**Walking a nanobody across the face of a cupin protein**

The target is a cupin domain-containing protein from Oscillospiraceae, a family of bacteria, and the sequence shown may be one domain of it. Cupins take their name from a barrel-like fold built of beta strands.

Target sequence: MTLMCIPVGGDIGVEIHPDTDQCIRVEAGRAIVRMGACKDKLEHCHQLAAGDTVFVPCGTWHNICNVGSSPLKLSSIYVPPHHPRGTIHRTKAEAERAEH

The binder is a nanobody, a single antibody domain that meets its target mostly through three loops, CDR1, CDR2 and CDR3.

Starting binder sequence: QVQLQESGGGLVQAGGSLRLSCAASGNIDNIDWTGWYRQAPGKERELVAGIISSGETLYADSVKGRFTISRDNAKNTVYLQMNSLKPEDTAVYYCAVLQYLRSRGGRSYLYWGQGTQVTVSS

This is the structural model for those sequences.
């Protein structure tokens, strides 16, 4: 498990993990996650708040940016590939389109 | 580089309304998110509302039901309609955009406007 702290207006940088999946949780703050098949065009864009989790399948270019007003705190784990690409799991009251 | 011009601030009585505008010009490529922030005297800057290109919006709990963020793509302008204003809404309001820059290794940057004062008298 990896912990990260991103300053206001900062990002983690565009990344890809070719051999492993990544599960990222927002511990504090507000973020924009961008994901895509191409490094130069991250077309899938979602807002995240504290308690939200995003699953990034292996081979997916992604970036996370702090759009909040305080340091963005993230936790992440890396796992062998298992889940479909681009799945997002929301743990706050914003999961109204999911089964819960 | 992107340039932001804010307008619409001013003095208003409690219960009144204002509409803030944030017009983007210059390099407007790859802007996927625009936010309105505010900073009251003695307080830290806070995110008030945000909108992404798909139209998904986000609001701080303190403004839900009173403020509405919207976008006019033809004018590259994002608006904040502020209704039922309270003295607690008194602050400098800033717009900011998140821009993806390919020339910077794919990094994203948050660019700020200069701010517009909103003062709500009781």
């Amino acid at each position: 498990m990896t912990l990260m702290c991103i300053p206001v207006g900062g990002d983690i940088g565009v990344e890809i993990h070719p051999d492993t999946d990544q599960c990222i949780r927002v511990e504090a703050g507000r973020a924009i996650v961008r994901m895509g098949a191409c490094k130069d065009k991250l077309e899938h864009c979602h807002q995240l708040a504290a308690g939200d989790t995003v699953f990034v399948p292996c081979g997916t270019w992604h970036n996370i940016c702090n759009v909040g007003s305080s340091p963005l705190k993230l936790s992440s784990i890396y796992v062998p590939p298992h889940h479909p690409r681009g799945t997002i799991h929301r743990t706050k009251a914003e999961a109204e389109r999911a089964e819960h | 580089q992107v340039q932001l011009q804010e307008s619409g601030g001013g003095l208003v009585q409690a219960g009144g309304s204002l509409r803030l505008s944030c017009a983007a010009s210059g390099n407007i490529d790859n802007i996927d998110w625009t936010g309105w922030y505010r900073q009251a005297p003695g307080k830290e800057r806070e995110l008030v509302a945000g909108i992404i290109s798909s139209g998904e919006t986000l609001y701080a709990d303190s403004v839900k039901g009173r403020f509405t963020i919207s976008r006019d793509n033809a004018k590259n302008t994002v608006y904040l309609q502020m209704n039922s204003l309270k003295p607690e809404d008194t602050a400098v309001y800033y717009c900011a955009v998140l821009q993806y820059l390919r020339s910077r290794g794919g990094r994203s940057y948050l660019y700020w406007g200069q701010g517009t004062q909103v003062t709500v008298s009781s």

Residues are numbered sequentially along each chain, not by an antibody scheme. Every structure and every outcome below is computed from modelled interfaces; nothing has been measured at the bench.

The site combines strands and loops of the target. Its strands offer greasy Ile32, polar Gln47 and two positive residues, Arg30 and Arg34. Its loops add greasy Val67 and the charged pair Lys39 and Asp40, while acidic Asp11 sits on a strand nearby. In the starting model, the binder's CDR1 and CDR2 cover Ile32 and Gln47, and CDR3 reaches from Val67 across to Asp11 and Asp40. Each mutant is compared with the incumbent, the best design so far, and replaces it only if predicted to be better.

1. The first swap is R107Y, in CDR3. In this mutant, recognition of the target is predicted to be poorer, so the starting design stays the incumbent. Arg107 packs on the target's Asp11 and forms a salt bridge with it. Tyr107 still packs on Asp11 and adds Gly13, but it carries no positive charge. Losing that charge pairing is the likely cost.

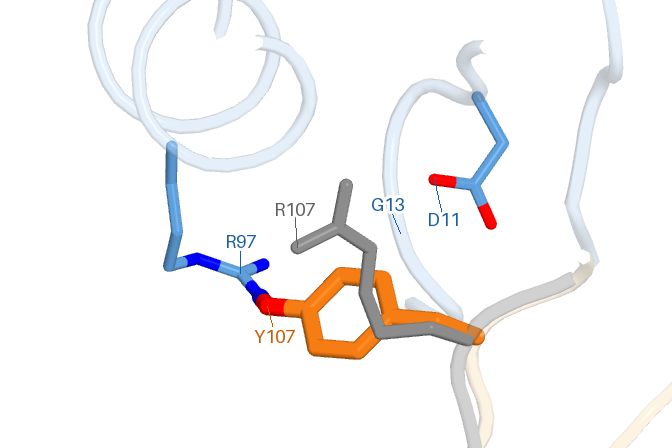
R107Y with the old binder laid onto the new pose, near target residues Asp11, Gly13 and Arg97; old side chain gray, new one orange, target residues blue. Dashes in these pictures mark polar contacts in a single prediction; some don't hold up in repeat predictions, and the text doesn't count them.

2. Next comes G105Q, also in CDR3. This mutant behaves, by prediction, as a binder equivalent to the incumbent, and the swap is not carried forward. Gly105 only grazes the target's Val14 and Lys39, and Gln105 does the same. A longer polar side chain that finds no firm partner probably has little to offer here.

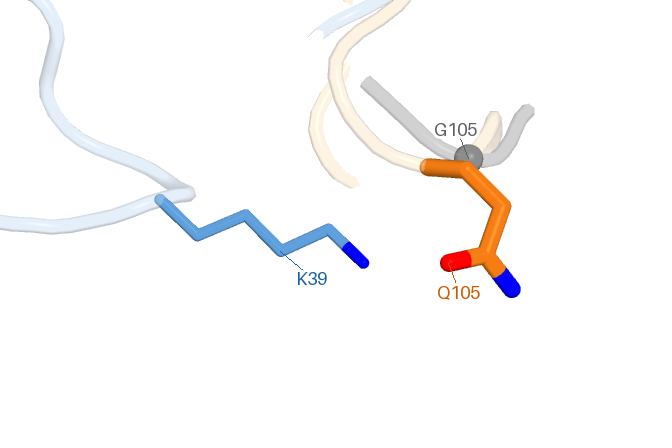
G105Q, drawn with target residue Lys39.

3. I52V trims a side chain in CDR2. The swap is predicted to render the binder more potent than the incumbent, so Val52 is carried forward. Both Ile52 and Val52 pack on the target's Cys45 and Gln47. The gains appear around them: the backbone of Gly50 now hydrogen-bonds to Gln47, the side chain of Glu56 to the backbone of Gln47, and the side chain of Ser108 to Arg34. The slightly smaller residue may let its neighbours settle closer.

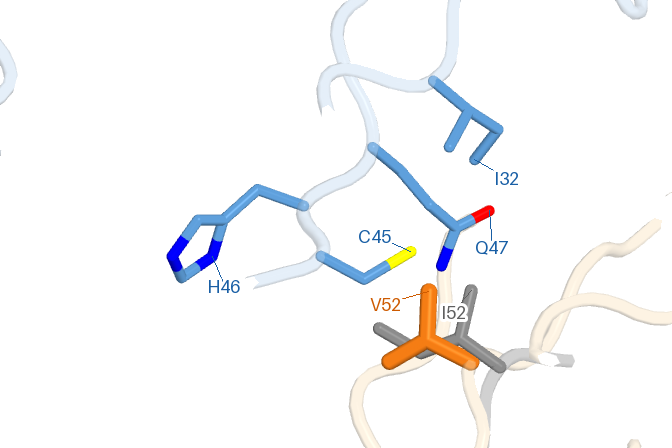
I52V, drawn with target residues Ile32, Cys45, His46 and Gln47.

4. G106N gives a CDR3 glycine a polar side chain. Next to the incumbent, this mutant is predicted to bind the target worse, and Gly106 stays. The glycine lies lightly against the target's Val14 and Asn63; Asn106 lies just as lightly against Val14, Lys39 and Asp40. The swap may cost the loop some of glycine's flexibility without winning a firm contact in return.

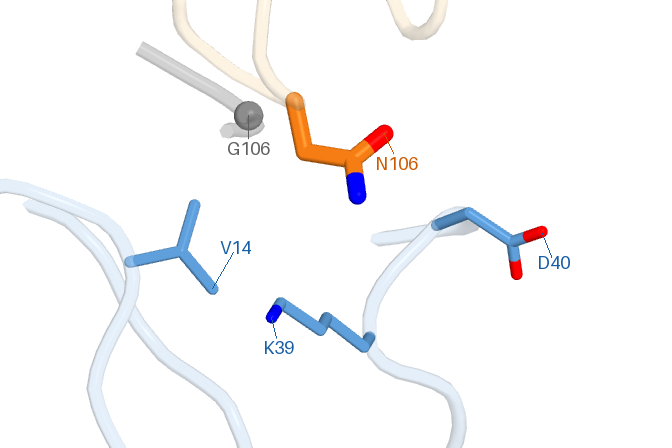
G106N, drawn with target residues Val14, Lys39 and Asp40.

5. Y59Q sits at the edge of CDR2. The predicted outcome for engagement of the target is a loss, and Tyr59 is kept. Both the tyrosine and the glutamine make only slight contact with the target's Arg30, so the contacts do not explain the result.

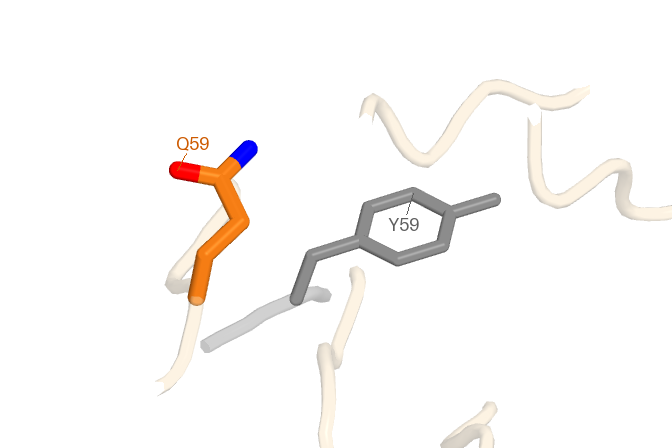
Y59Q, where no target residue is close enough to be drawn.

6. S108R puts a long, charged side chain in the middle of CDR3. It is predicted to be strongly detrimental to binding, relative to the incumbent, and Ser108 stays. Serine's backbone hydrogen-bonds to the target's Asp11 and its side chain to Arg34. With Arg108, the model no longer settles on a trustworthy placement. Extra bulk and a second positive charge near Arg34 are a plausible cause.

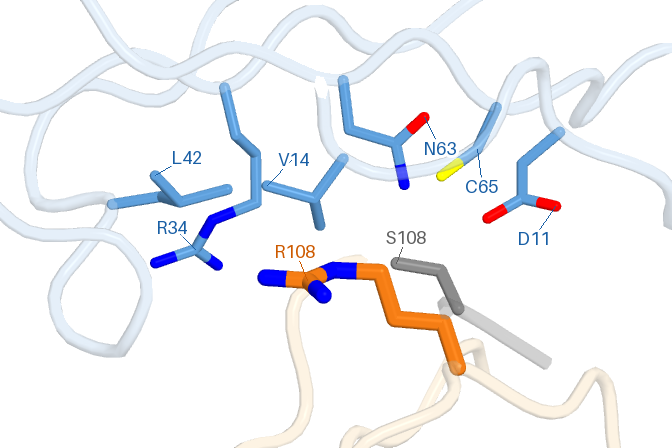
S108R, drawn with target residues Asp11, Val14, Arg34, Leu42, Asn63 and Cys65.

7. D32L/Y100E/G106N changes CDR1 once and CDR3 twice. In this mutant, recognition of the target is predicted to be better, and all three swaps are carried forward. Asp32 had a salt bridge with the target's Arg34 and packed on Cys45; Leu32 simply packs on Arg34. Tyr100 had packed on Arg34 and Asp40, whereas Glu100 forms a salt bridge with Arg34. Asn106 now hydrogen-bonds to Asp40, while Ser108 loses its bond to Arg34. In effect, the acidic partner for Arg34 has moved from CDR1 to CDR3. The swaps came together, so none can be credited alone.

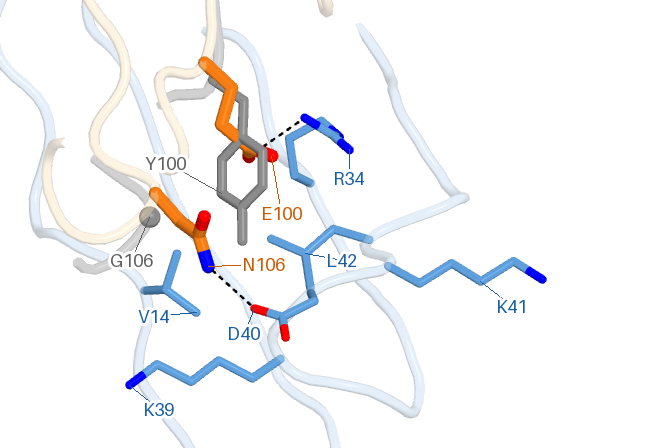
Y100E and G106N from the triple mutant, drawn with target residues Val14, Arg34, Lys39, Asp40, Lys41 and Leu42.

8. G50V/L58M/N106V makes two swaps in CDR2 and one in CDR3. This mutant behaves as a badly compromised binder in the predictions, and none of the three is kept. In the incumbent, the backbone of Gly50 hydrogen-bonds to the target's Gln47, Leu58 packs on Arg30 and Gln47, and Asn106 hydrogen-bonds to Asp40. The mutant yields no dependable pose, so its contacts cannot be read. Valine cannot replace asparagine's hydrogen bond, but the trial does not show which swap does the damage.

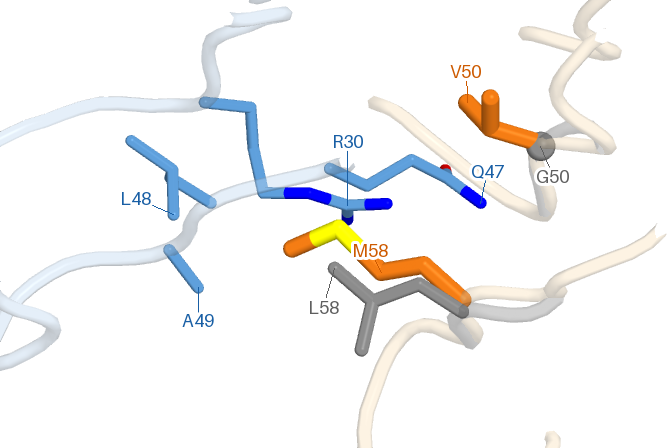
G50V and L58M laid onto the earlier design's pose, with target residues Arg30, Gln47, Leu48 and Ala49.

9. W33Y/L58H/L98F touches all three loops. Together the swaps are predicted to leave the binder as potent as the incumbent, which is retained. Trp33 packs on the target's Ile32, Gln47 and Val67 and hydrogen-bonds to Gln47; Tyr33 keeps only Ile32 and Val67. His58 packs on Arg30 and hydrogen-bonds to it, but gives up Leu58's contact with Gln47. Phe98 trades Ile32 for Gly9 and Asn66 while holding Cys65 and Val67. Gains and losses may roughly cancel, though the bundle hides each swap's share.

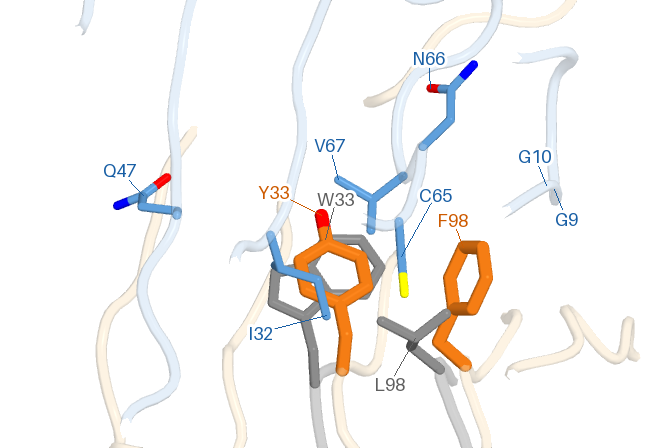
W33Y and L98F from the triple mutant, drawn with target residues Gly9, Gly10, Ile32, Gln47, Cys65, Asn66 and Val67.

10. L110F enlarges a greasy residue near the end of CDR3. Next to the incumbent, the mutant is predicted to bind the target far worse, so Leu110 remains. Leucine packs on the target's Gly9. Phenylalanine keeps that contact and adds Val67, yet Trp33 loses its contacts with Gln47, and Leu47 of the binder's framework loses Val67. The bulkier ring may push its neighbours out of place.

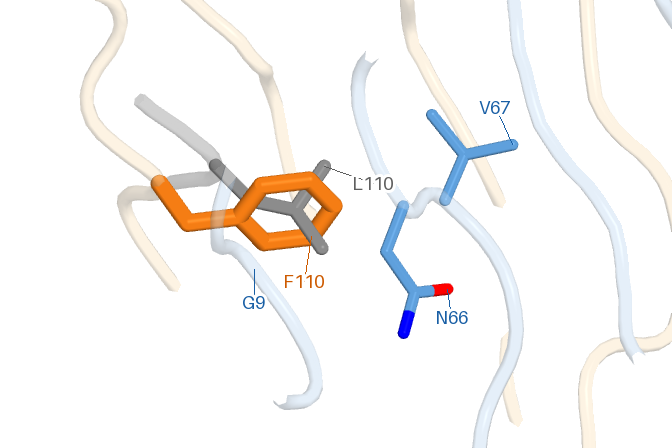
L110F, drawn with target residues Gly9, Asn66 and Val67.

11. W33L replaces the large CDR1 aromatic with a smaller greasy residue. The predicted outcome for engagement of the target is a loss, and Trp33 is kept. Leu33 still packs on the target's Ile32 and Val67 but loses both the packing on Gln47 and the hydrogen bond to it. New backbone hydrogen bonds from Thr57 and Tyr59 do not rescue the design. Leucine probably covers less of the greasy patch than tryptophan does.

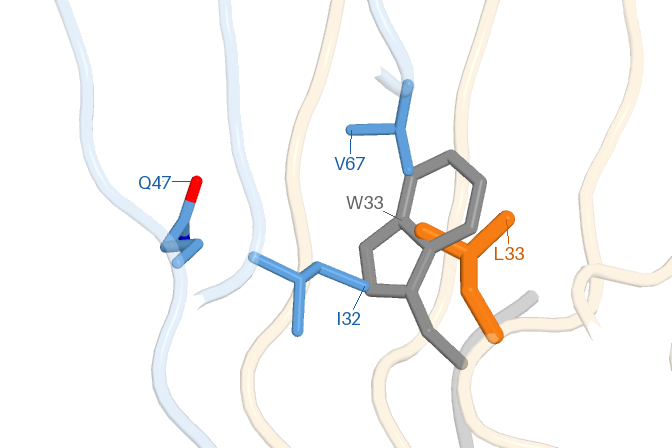
W33L, drawn with target residues Ile32, Gln47 and Val67.

12. G50Q adds a long polar side chain in CDR2. It is predicted to be strongly detrimental relative to the incumbent, and Gly50 stays. The glycine's backbone hydrogen bond to the target's Gln47 disappears, Gln50 makes only passing contact with Ile32, Cys45 and Gln47, and the whole binder shifts. There is probably too little room here for a long side chain.

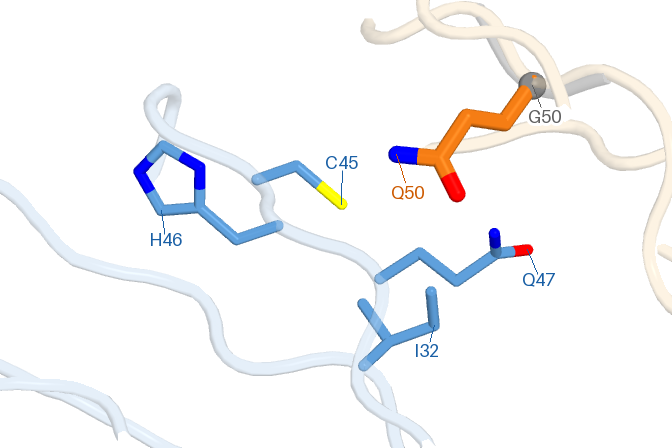
G50Q with the old binder laid onto the new pose, near target residues Ile32, Cys45, His46 and Gln47.

13. R102N shortens a CDR3 side chain and removes its charge. In this mutant, recognition of the target is predicted to be poorer, so Arg102 is retained. The arginine packs on the target's Asp40 and its side chain hydrogen-bonds to that residue's backbone; Asn102 holds no lasting contact. Asn106 gains a bond to the backbone of Lys39, but Ser108 loses its backbone bond to Asp11. A shorter, neutral side chain is likely a poorer match for acidic Asp40.

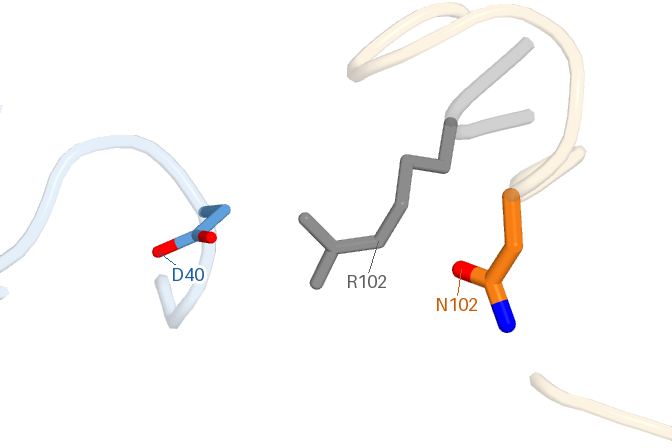
R102N, drawn with target residue Asp40.

14. R107T returns to the CDR3 position that faces Asp11. The mutant behaves as a compromised binder in the predictions, and Arg107 stays. The arginine packs on the target's Asp11 and Gly13 and forms a salt bridge with Asp11; Thr107 keeps no stable contact with the target. As with tyrosine here, the missing positive charge is the likeliest reason.

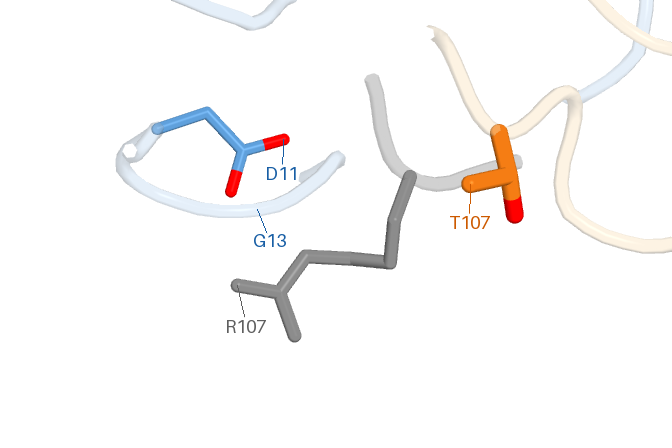
R107T, drawn with target residues Asp11 and Gly13.

15. E100D keeps the acid in CDR3 but shortens its side chain. The swap is predicted to render the binder less potent than the incumbent, and Glu100 is kept. Both acids form a salt bridge with the target's Arg34, and Ser108 even gains packing on Cys65. The contact pattern therefore does not account for the loss, although the shorter reach of aspartate may make the pairing less favourable.

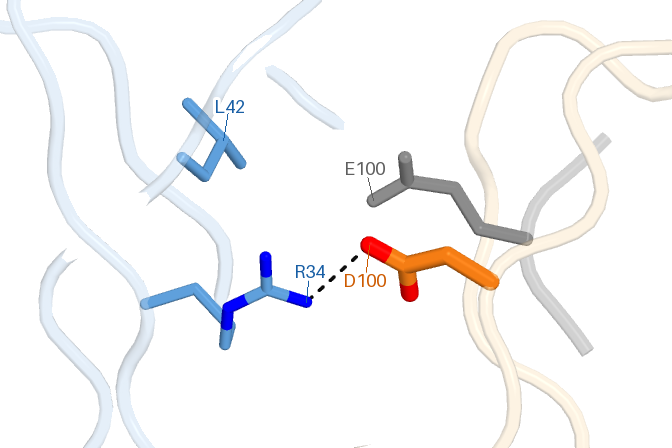
E100D, drawn with target residues Arg34 and Leu42.

16. L98T puts a smaller, more polar residue in the greasy part of CDR3. Next to the incumbent, the mutant is predicted to bind the target equally well, and Leu98 is retained. Leucine packs on the target's Ile32, Cys65 and Val67, while threonine keeps only Cys65. Trp33 also loses its contacts with Gln47. New contacts from Leu32, Ser54 and Ser108 may make up the difference.

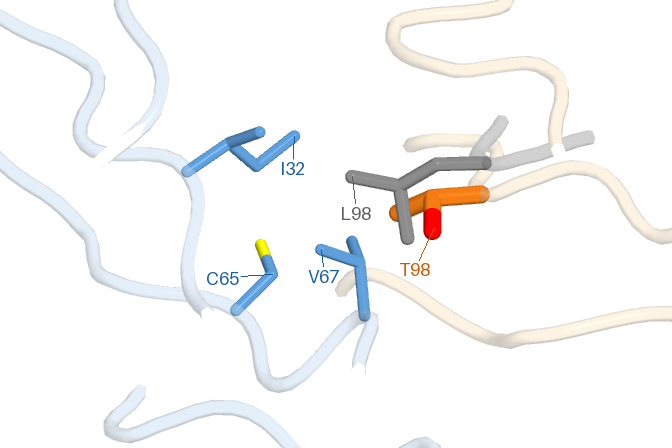
L98T, drawn with target residues Ile32, Cys65 and Val67.

17. L58Y brings an aromatic ring into CDR2. The predicted outcome for engagement of the target is an improvement, and Tyr58 is carried forward. Leu58 packs on the target's Arg30 and Gln47; Tyr58 packs on Arg30 alone. Glu56 gains a side-chain hydrogen bond to Gln47, even as Trp33 gives up its own contacts with that residue. An aromatic ring against a positively charged arginine is often a favourable pairing, which may be the advantage here.

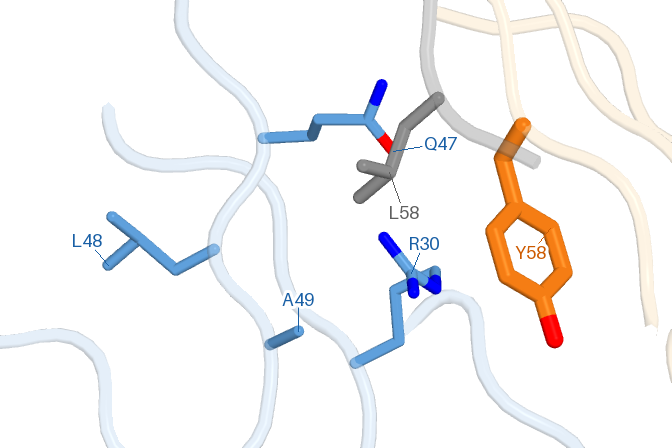
L58Y, drawn with target residues Arg30, Gln47, Leu48 and Ala49.

18. W33R replaces the CDR1 aromatic with a charged residue. It is predicted to be strongly detrimental relative to the incumbent, and Trp33 stays. The tryptophan packs on the target's Ile32 and Val67. With Arg33, the model finds no reliable placement for the binder. A positive charge is likely a poor fit for this greasy patch.

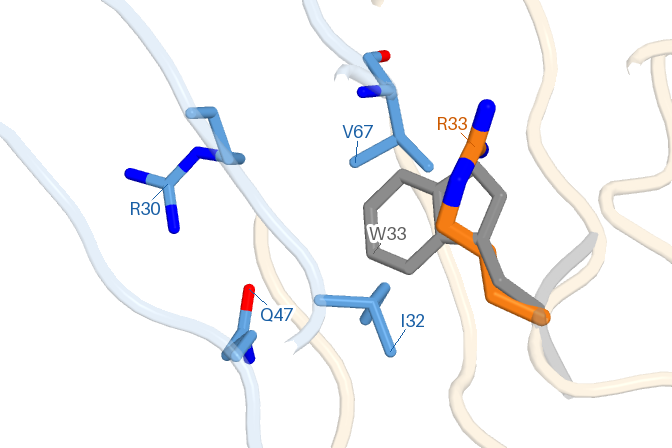
W33R laid onto the earlier design's pose, with target residues Arg30, Ile32, Gln47 and Val67.

The best design overall is therefore the L58Y mutant, which carries D32L/I52V/L58Y/Y100E/G106N relative to the start. It is predicted to bind far better than the starting design.

Final binder sequence: QVQLQESGGGLVQAGGSLRLSCAASGNIDNILWTGWYRQAPGKERELVAGIVSSGETYYADSVKGRFTISRDNAKNTVYLQMNSLKPEDTAVYYCAVLQELRSRGNRSYLYWGQGTQVTVSS

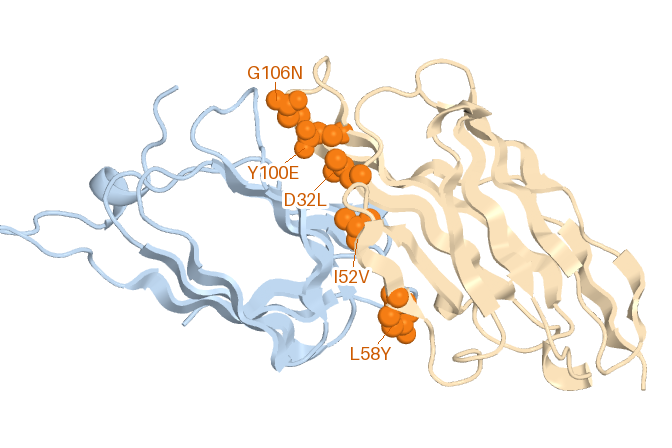
The whole final complex, target pale blue and binder pale orange, with the side chains that differ from the start shown as orange spheres.

**What this target wants from a binder**

The predictions favor matching charge at two places. Position 107 wants a positive side chain facing the target's Asp11, since both neutral replacements of Arg107 lose ground. Position 100 appears to want an acid facing Arg34, and glutamate rather than the shorter aspartate; the move from tyrosine to glutamate, however, was tested only alongside D32L and G106N. Arg102, near Asp40, is also worth keeping, though its contact is not a steady feature of the final model.

The greasy patch of Ile32 and Val67 favors a large aromatic at position 33. Leucine is worse there and arginine far worse, while tyrosine was tried only within a neutral bundle. The tryptophan's contacts with Gln47 seem dispensable, because the best design lacks them. Position 58 favors tyrosine against Arg30, and position 52 favors valine over isoleucine.

Some positions call for restraint. Glycine at 50, serine at 108 and leucine at 110 are best left alone, as a larger side chain at each goes with a large predicted loss, although valine at 50 was tested only in company. Tyr59 also seems worth keeping, for reasons the contacts do not reveal. Positions 98 and 105 look more forgiving. Asn106 depends on its surroundings: it hurts alone in an earlier design, yet belongs to a triple swap that helps.

Above all, avoid placing new positive charge near Arg30 and Arg34, forcing bulk into tight spots, or judging a swap by its number of contacts alone.